# Substitutions in an antibody Fv against the Multimerin-2 C1q domain

The target was the C1q domain of mouse Multimerin-2.

Target sequence: ETGSPVAFYAGSSEGATALQMVKFNTTSINVGSSYFPEHGYFRAPKRGVYLFAVSITFGPGPGMGQLVFEGHHRVPVYSTEQRGGSTATTFAMVELQKGERAWFELIQGSATKGSQPGTAFGGFLMFKT

Starting Fv: VH: QVQLQESGPGLVKPSETLSLTCTVSGFSDDPYFYHWVRQAPGKGLEWLGVIGTGGFTVYNTPFTSRLTISVDTSKNQFSLKLSSVTAADTAVYYCARRDNSYFEHWGQGTLVTVSS VL: EIVLTQSPDFQSVTPKEKVTITCRASQSVYKALHWYQQKPDQSPKLLIKHASKLLSGIPSRFSGSGSGTDFTLTINSLEAEDAATYYCQQVYSAQWTFGQGTKLEIK

All structures and binding effects here were computed rather than measured, and they could be mistaken.

## CDR-H1 and the light-chain loops

Against the target, H:P31F, L:Y30W and L:Y92L made for a worse predicted binder. (H: and L: mark the heavy and light chains, each numbered sequentially; target residues have no prefix.) H:F31 added R101 to the proline's contacts with M21, Y41 and W103, but nearby H:D29 lost its salt bridge to R43 and its backbone hydrogen bond to R101. Replacing the light-chain tyrosines removed hydrogen bonds to Q82 and the P62 backbone. The polar losses may have outweighed the added contacts, and the starting Fv remained the parent.

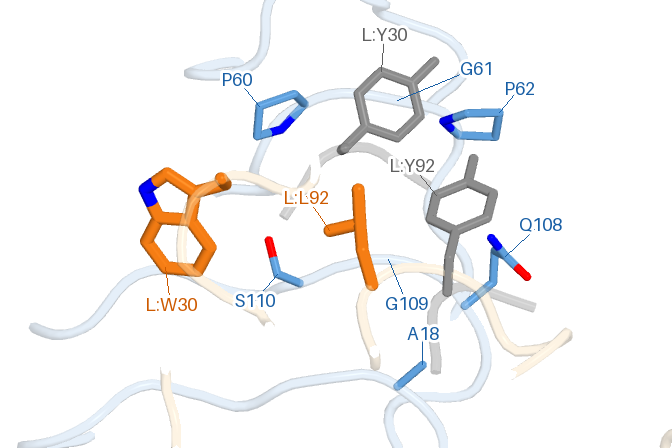
L:Y92L and L:Y30W near P60, P62, G109 and S110, with old side chains in gray, new ones in orange and target residues in blue. Here and below, any dashes link polar atoms that lie close in one sampled model; a bond that most other predictions lack is treated as absent in the text.

H:D30N, H:R98Q and L:A94Y rendered the Fv neither more nor less potent in predicted binding. H:N30 kept the aspartate's hydrogen bond to H39, suggesting that this contact needed no charge. H:Q98 traded packing against Q20 for a hydrogen bond to the L19 backbone, and L:Y94 reached Q108. The pose shifted without net benefit, and the parent stayed.

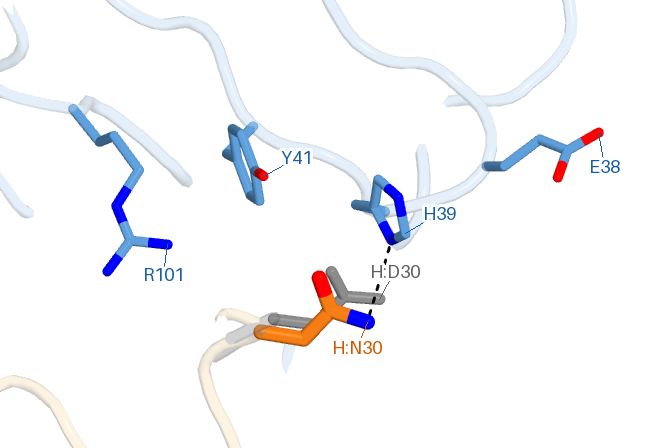
H:D30N beside E38, H39, Y41 and R101.

The computed outcome of H:D30Q, L:H50L and L:S93G was a loss of binding. H:Q30 still engaged H39, now through the target's backbone too, and L:L50 still lay against T17. However, L:V91 lost its T17 contact and its main-chain hydrogen bond with A18. Glycine might have loosened CDR-L3, though this variant did not isolate it.

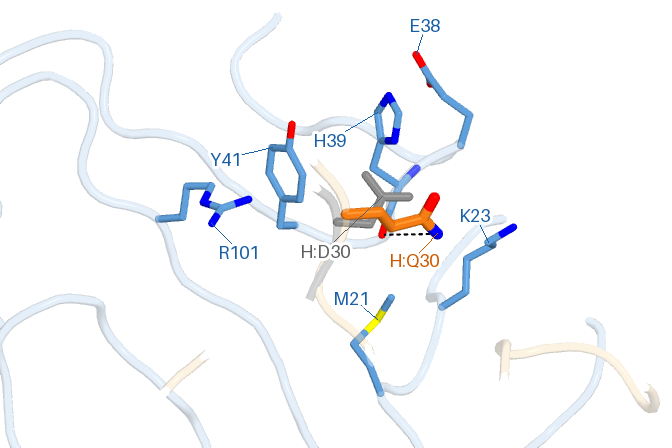
H:D30Q with H39, Y41 and neighbouring target residues.

H:D99T, L:Y30I and L:A94F made for a far worse binder in the prediction. In the parent, L:Y30 had rested on P60 and G61 and hydrogen-bonded to Q82, while H:D99 and L:A94 only grazed the target. The variant could not be placed reliably, so no new contacts were available to explain the drop.

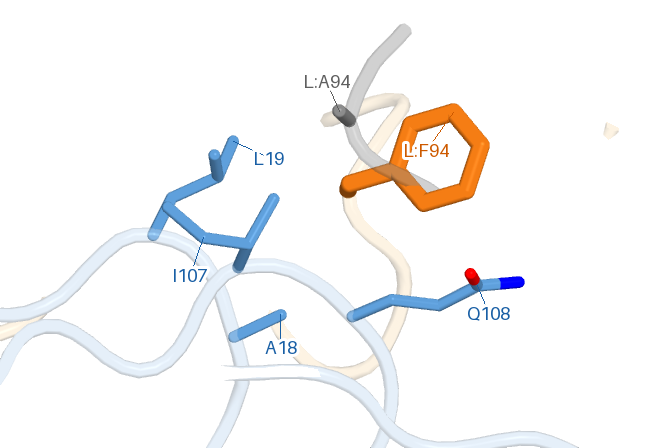
L:A94F with A18, L19, I107 and Q108.

## CDR-H2 and light-chain position 94

H:G54S, H:F56T and L:A94S rendered the Fv more potent in modelled binding. H:F56 had lain against R74 and I107, whereas the threonine hydrogen-bonded to Q66, R74 and E105. H:S54 bonded to R74 and E105 and touched W103, where glycine had hardly reached the target, and L:S94 settled against I107. Small hydroxyl side chains, able to donate and accept hydrogen bonds, probably suited this charged patch. All three substitutions were carried forward.

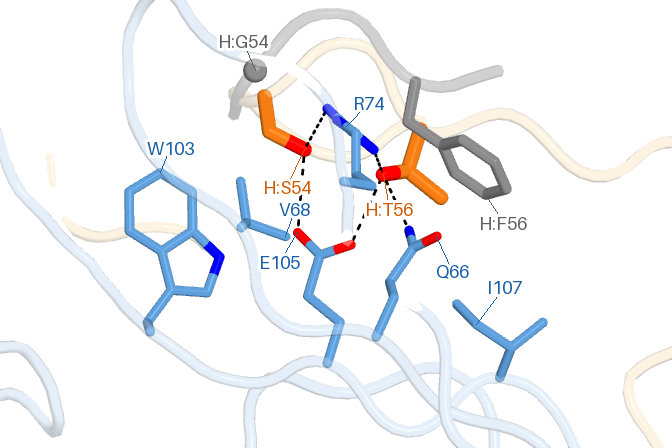
H:F56T and H:G54S facing Q66, R74, W103 and E105.

The predicted outcome of H:G52S with the reversions H:T56F and L:S94A was weaker binding than the new parent's. Phenylalanine exchanged the threonine's hydrogen bonds for packing on R74 and I107, and H:S54 lost its bond to E105 and its backbone bond to R74. H:S52 and L:A94 made only glancing contacts. Disruption of the polar network seemed the likeliest cause.

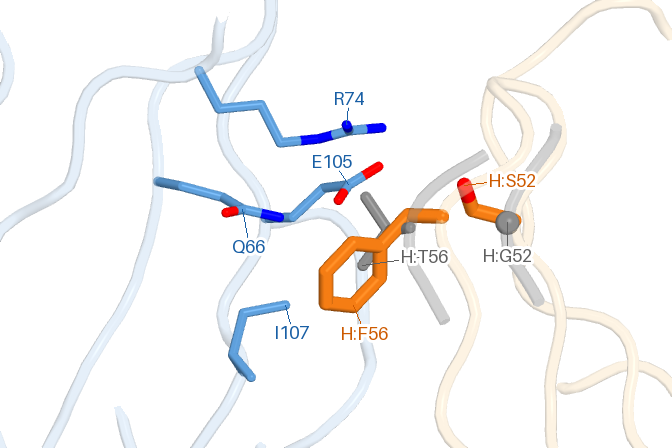
H:T56F and H:G52S near Q66, R74, E105 and I107.

Against the target, H:G52S, H:S54F and H:T56F made for a worse computed binder. Both rings found partners, H:F54 on G71, R101 and W103, and H:F56 on Q66, R74 and I107. But the hydrogen bonds from both positions were gone, as was the H:D29 salt bridge to R43. Aromatic packing apparently could not replace them.

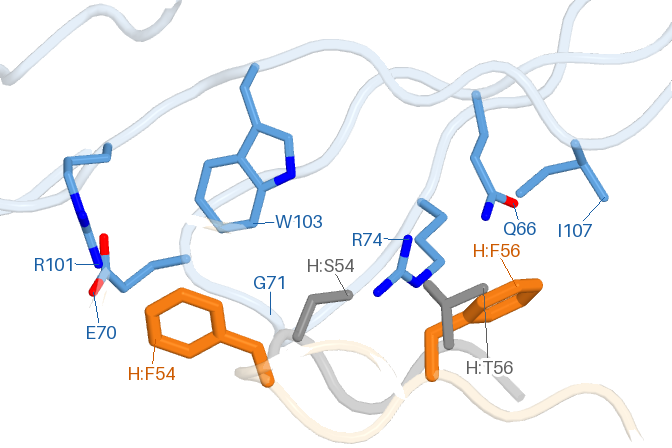
H:S54F and H:T56F among Q66, R74, R101, W103 and I107.

H:P31F, H:G55W and L:S94I rendered the Fv far less potent in predicted binding. Each added bulk: at the proline's seat on M21, Y41 and W103, at a glycine near R74, and at the serine against I107. Crowding was plausible, but with no dependable model of the complex it remained a guess.

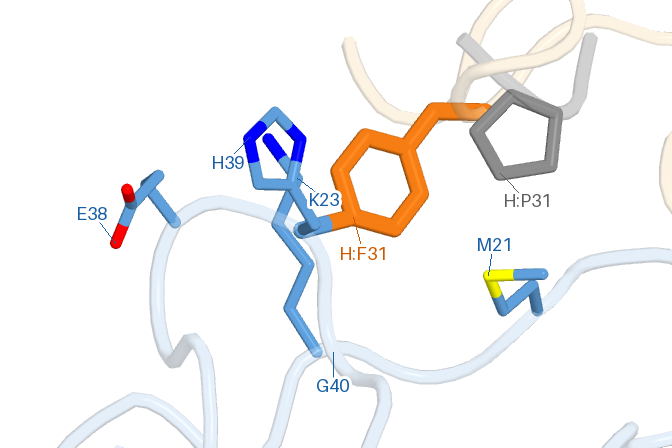
H:P31F near M21, K23 and H39, with the old binder laid onto the new pose.

The outcome of L:S94Y alone was no real change in computed binding. The tyrosine lay against Q108, where serine had met I107. Hydrogen bonds appeared from H:D99 to Q20 and from L:Y30 to Q82, while L:V91 let go of T17 and A18. These changes may have cancelled, and the serine was retained.

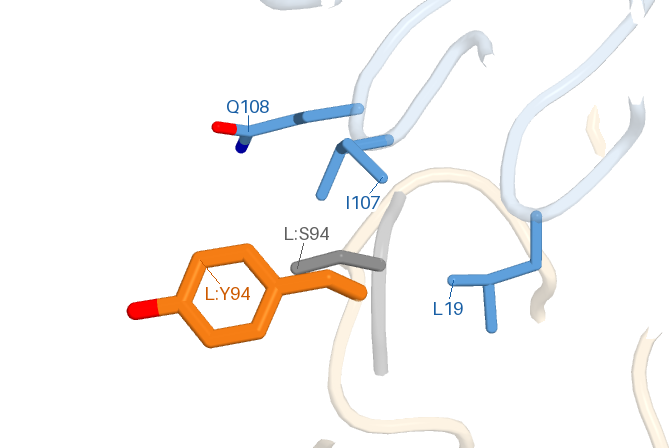
L:S94Y beside L19, I107 and Q108.

## CDR-L3 and the heavy-chain loops

H:G52A, H:S101G and L:Y92L made for a slightly better predicted binder. L:L92 gave up the tyrosine's hydrogen bond to the P60 backbone but kept its packing and main-chain bond with G109. H:A52 just reached E105, position H:101 had no stable contact before or after, and H:F33 gained I107. The contacts did not clearly explain the small gain, but this variant became the parent.

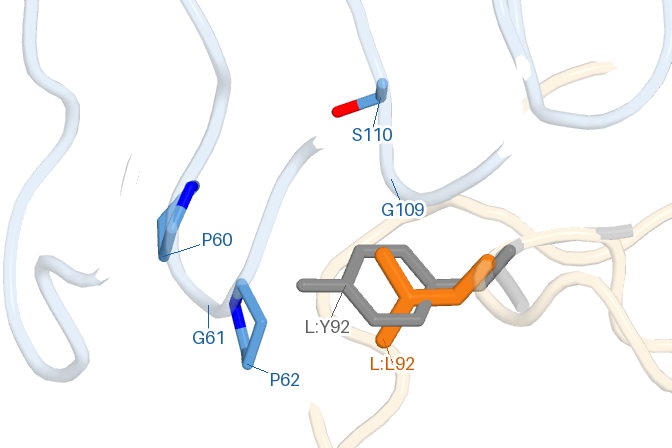
L:Y92L with P60, G61, P62, G109 and S110.

H:S54F alone rendered the Fv less potent in modelled binding. The backbone hydrogen bond to R74 survived and the ring leaned on R101 and W103, but the hydroxyl's bonds to R74 and E105 disappeared, along with a bond from H:R98 to T17. This isolated the preference for serine over phenylalanine, most likely owing to its hydroxyl.

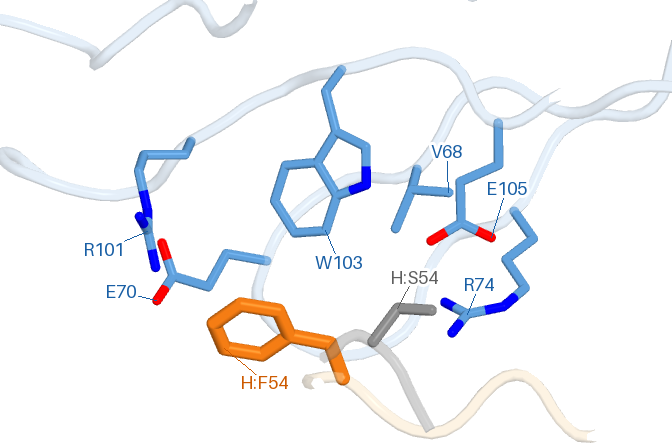
H:S54F near R74, R101, W103 and E105.

The predicted outcome of H:F33M, H:R98L and L:L92T was essentially unchanged binding. Methionine covered L19, Q20 and E105 as the ring had, though it missed I107. H:L98 swapped a hydrogen bond to T17 for contact with Q20, and L:T92 preserved the main-chain bond to G109. New contacts from H:Y32 to M21 and K23 perhaps offset losses at T17, A18 and R101. The parent was kept.

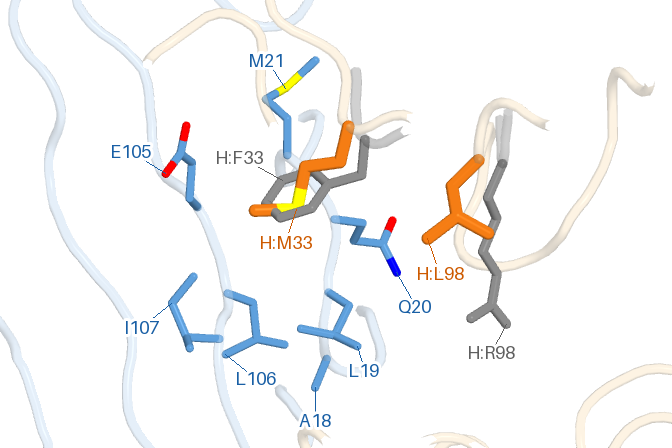
H:F33M and H:R98L around L19, Q20, E105 and I107.

Against the target, H:T56F, L:L92Y and L:W96L made for a worse modelled binder. L:Y92 recovered its hydrogen bond to the P60 backbone, and L:L96 touched L19 as tryptophan had. H:F56 again forfeited the bonds to Q66, R74 and E105. That matched the earlier losses with this substitution, although the smaller side chain at L:96 could also have contributed.

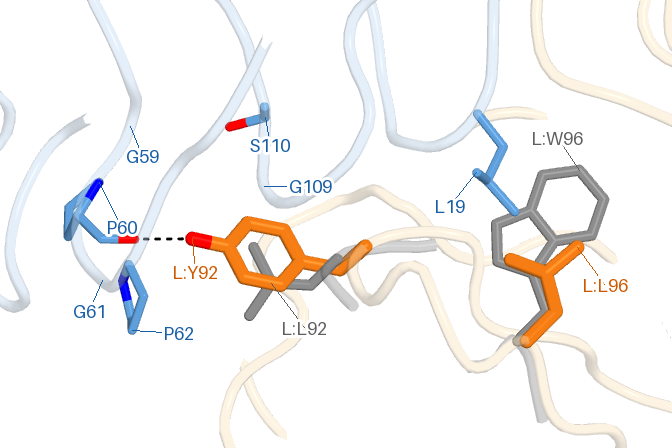
L:L92Y and L:W96L with L19, P60, G109 and S110.

H:A52N, H:N100M and L:L92W rendered the Fv less potent in computed binding. H:N52 gained a hydrogen bond to E105, and L:W92 extended its packing to G61 and P62. H:M100 left Q20 and K23 for M21 and H39, while H:D29 lost its salt bridge to R101, H:F33 lost I107 and H:H35 lost L19. The larger side chains seemed to win local contacts at the expense of existing ones.

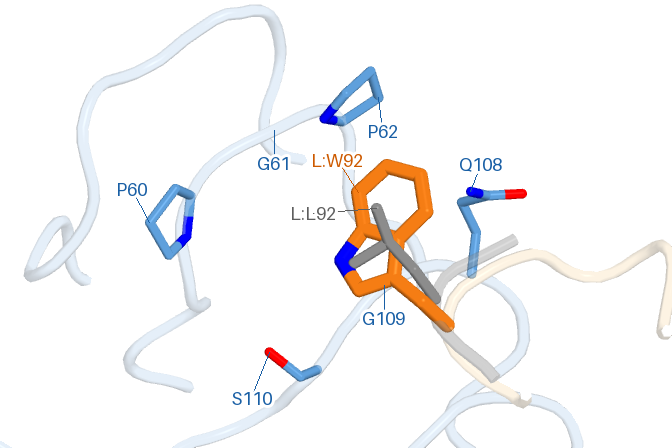
L:L92W beside G61, P62 and G109.

## CDR-H3 and the surrounding loops

The outcome of H:E104L was a slight gain in predicted binding. Neither side chain at this CDR-H3 position made lasting contact with the target, but H:R98 now packed against Q20 and hydrogen-bonded to it. The effect was presumably indirect, perhaps through the loop's conformation or charge. The leucine was carried forward.

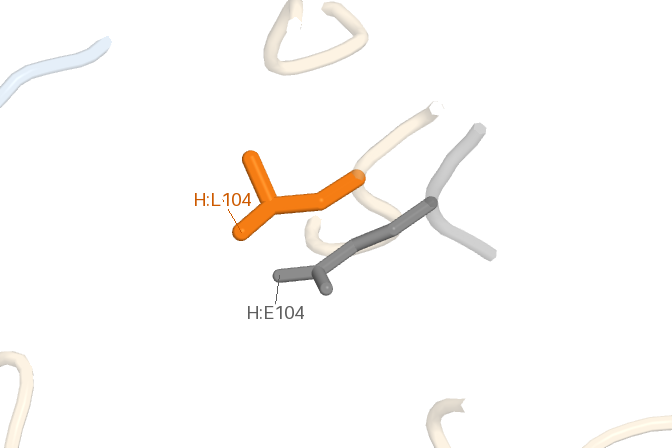
H:E104L, with no target residue close enough to be drawn.

H:Y32H, H:R98T and H:Y102L made for a better binder in the prediction. H:R98 had hydrogen-bonded along T17 to Q20, yet the threonine merely brushed L19. H:L102 lost the tyrosine's faint contact with E14 and G15, and H:32 had no consistent partner either way. The contacts did not explain the improvement; one possibility was that burying the arginine had cost more than its bonds repaid. This variant became the parent.

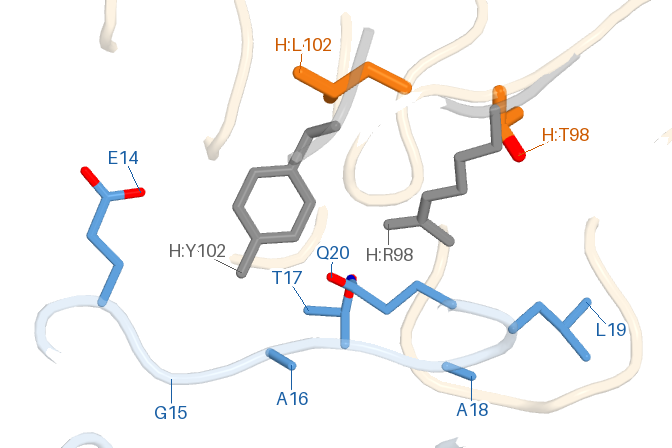
H:R98T and H:Y102L along the target segment from E14 to Q20.

H:H32E, H:T56F and L:W96L rendered the Fv slightly less potent in predicted binding. H:E32, like the histidine, found no steady partner, and L:L96 maintained contact with L19. H:F56 once more replaced hydrogen bonds with packing, and H:S54 lost its bond to E105 and its backbone bond to R74. The weakened CDR-H2 network was again the probable cause, and the parent stood.

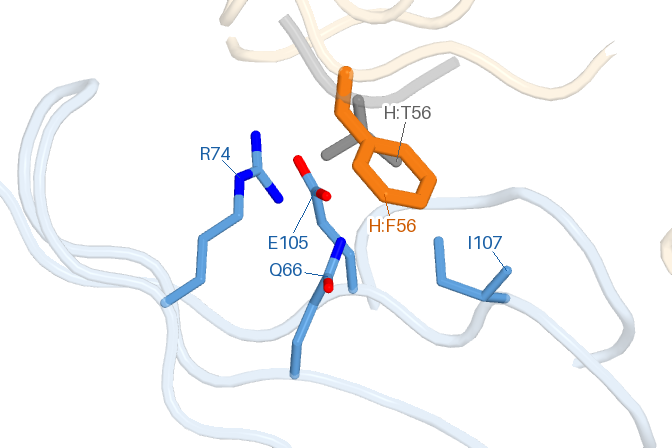
H:T56F facing Q66, R74, E105 and I107.

## The whole interface

The best design carried H:Y32H, H:G52A, H:G54S, H:F56T, H:R98T, H:S101G, H:Y102L, H:E104L, L:Y92L and L:A94S. It was predicted to bind far better than the starting Fv, with a confidently modelled interface.

Final Fv: VH: QVQLQESGPGLVKPSETLSLTCTVSGFSDDPHFYHWVRQAPGKGLEWLGVIATSGTTVYNTPFTSRLTISVDTSKNQFSLKLSSVTAADTAVYYCARTDNGLFLHWGQGTLVTVSS VL: EIVLTQSPDFQSVTPKEKVTITCRASQSVYKALHWYQQKPDQSPKLLIKHASKLLSGIPSRFSGSGSGTDFTLTINSLEAEDAATYYCQQVLSSQWTFGQGTKLEIK

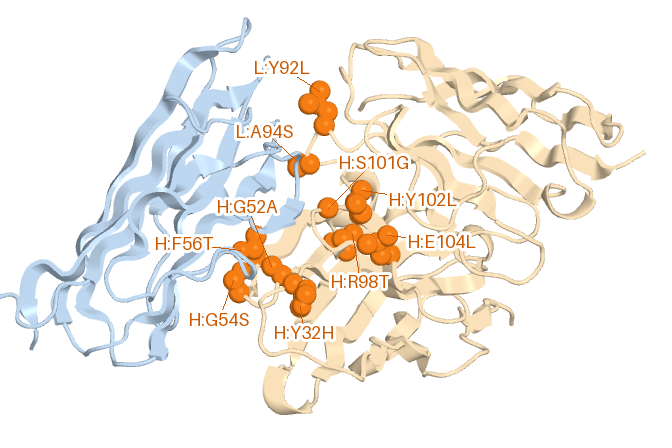
The final complex, with the target in pale blue, the binder in pale orange and side chains that differ from the start as orange spheres.

The predictions most clearly favored small hydroxyl side chains facing Q66, R74 and E105: serine at H:54 and threonine at H:56. Every variant that put phenylalanine at either site fared worse, although only H:54 was tested alone.

Around that polar patch, the favored design surrounded L19 with the hydrophobic H:F33, H:W47, H:V50, H:V58 and L:W96. It kept H:P31 against M21, Y41 and W103, acidic H:D29 paired with R43 and R101, and a hydrogen-bonding side chain at H:30 for H39. L:V91 and L:L92 held A18 and G109 through the main chain, and the G109 bond survived every side chain tried at L:92. Serine and tyrosine served about equally at L:94. In CDR-H3, the predictions favored uncharged residues at H:104 and, in combination with other changes, at H:98, even with little direct contact.

Besides aromatics on the polar patch, the changes to avoid were H:P31F, L:W96L and replacement of L:Y30, which appeared only in weaker predicted binders, though always with other substitutions. Added bulk generally did not improve computed binding when it came at the cost of existing hydrogen bonds and salt bridges.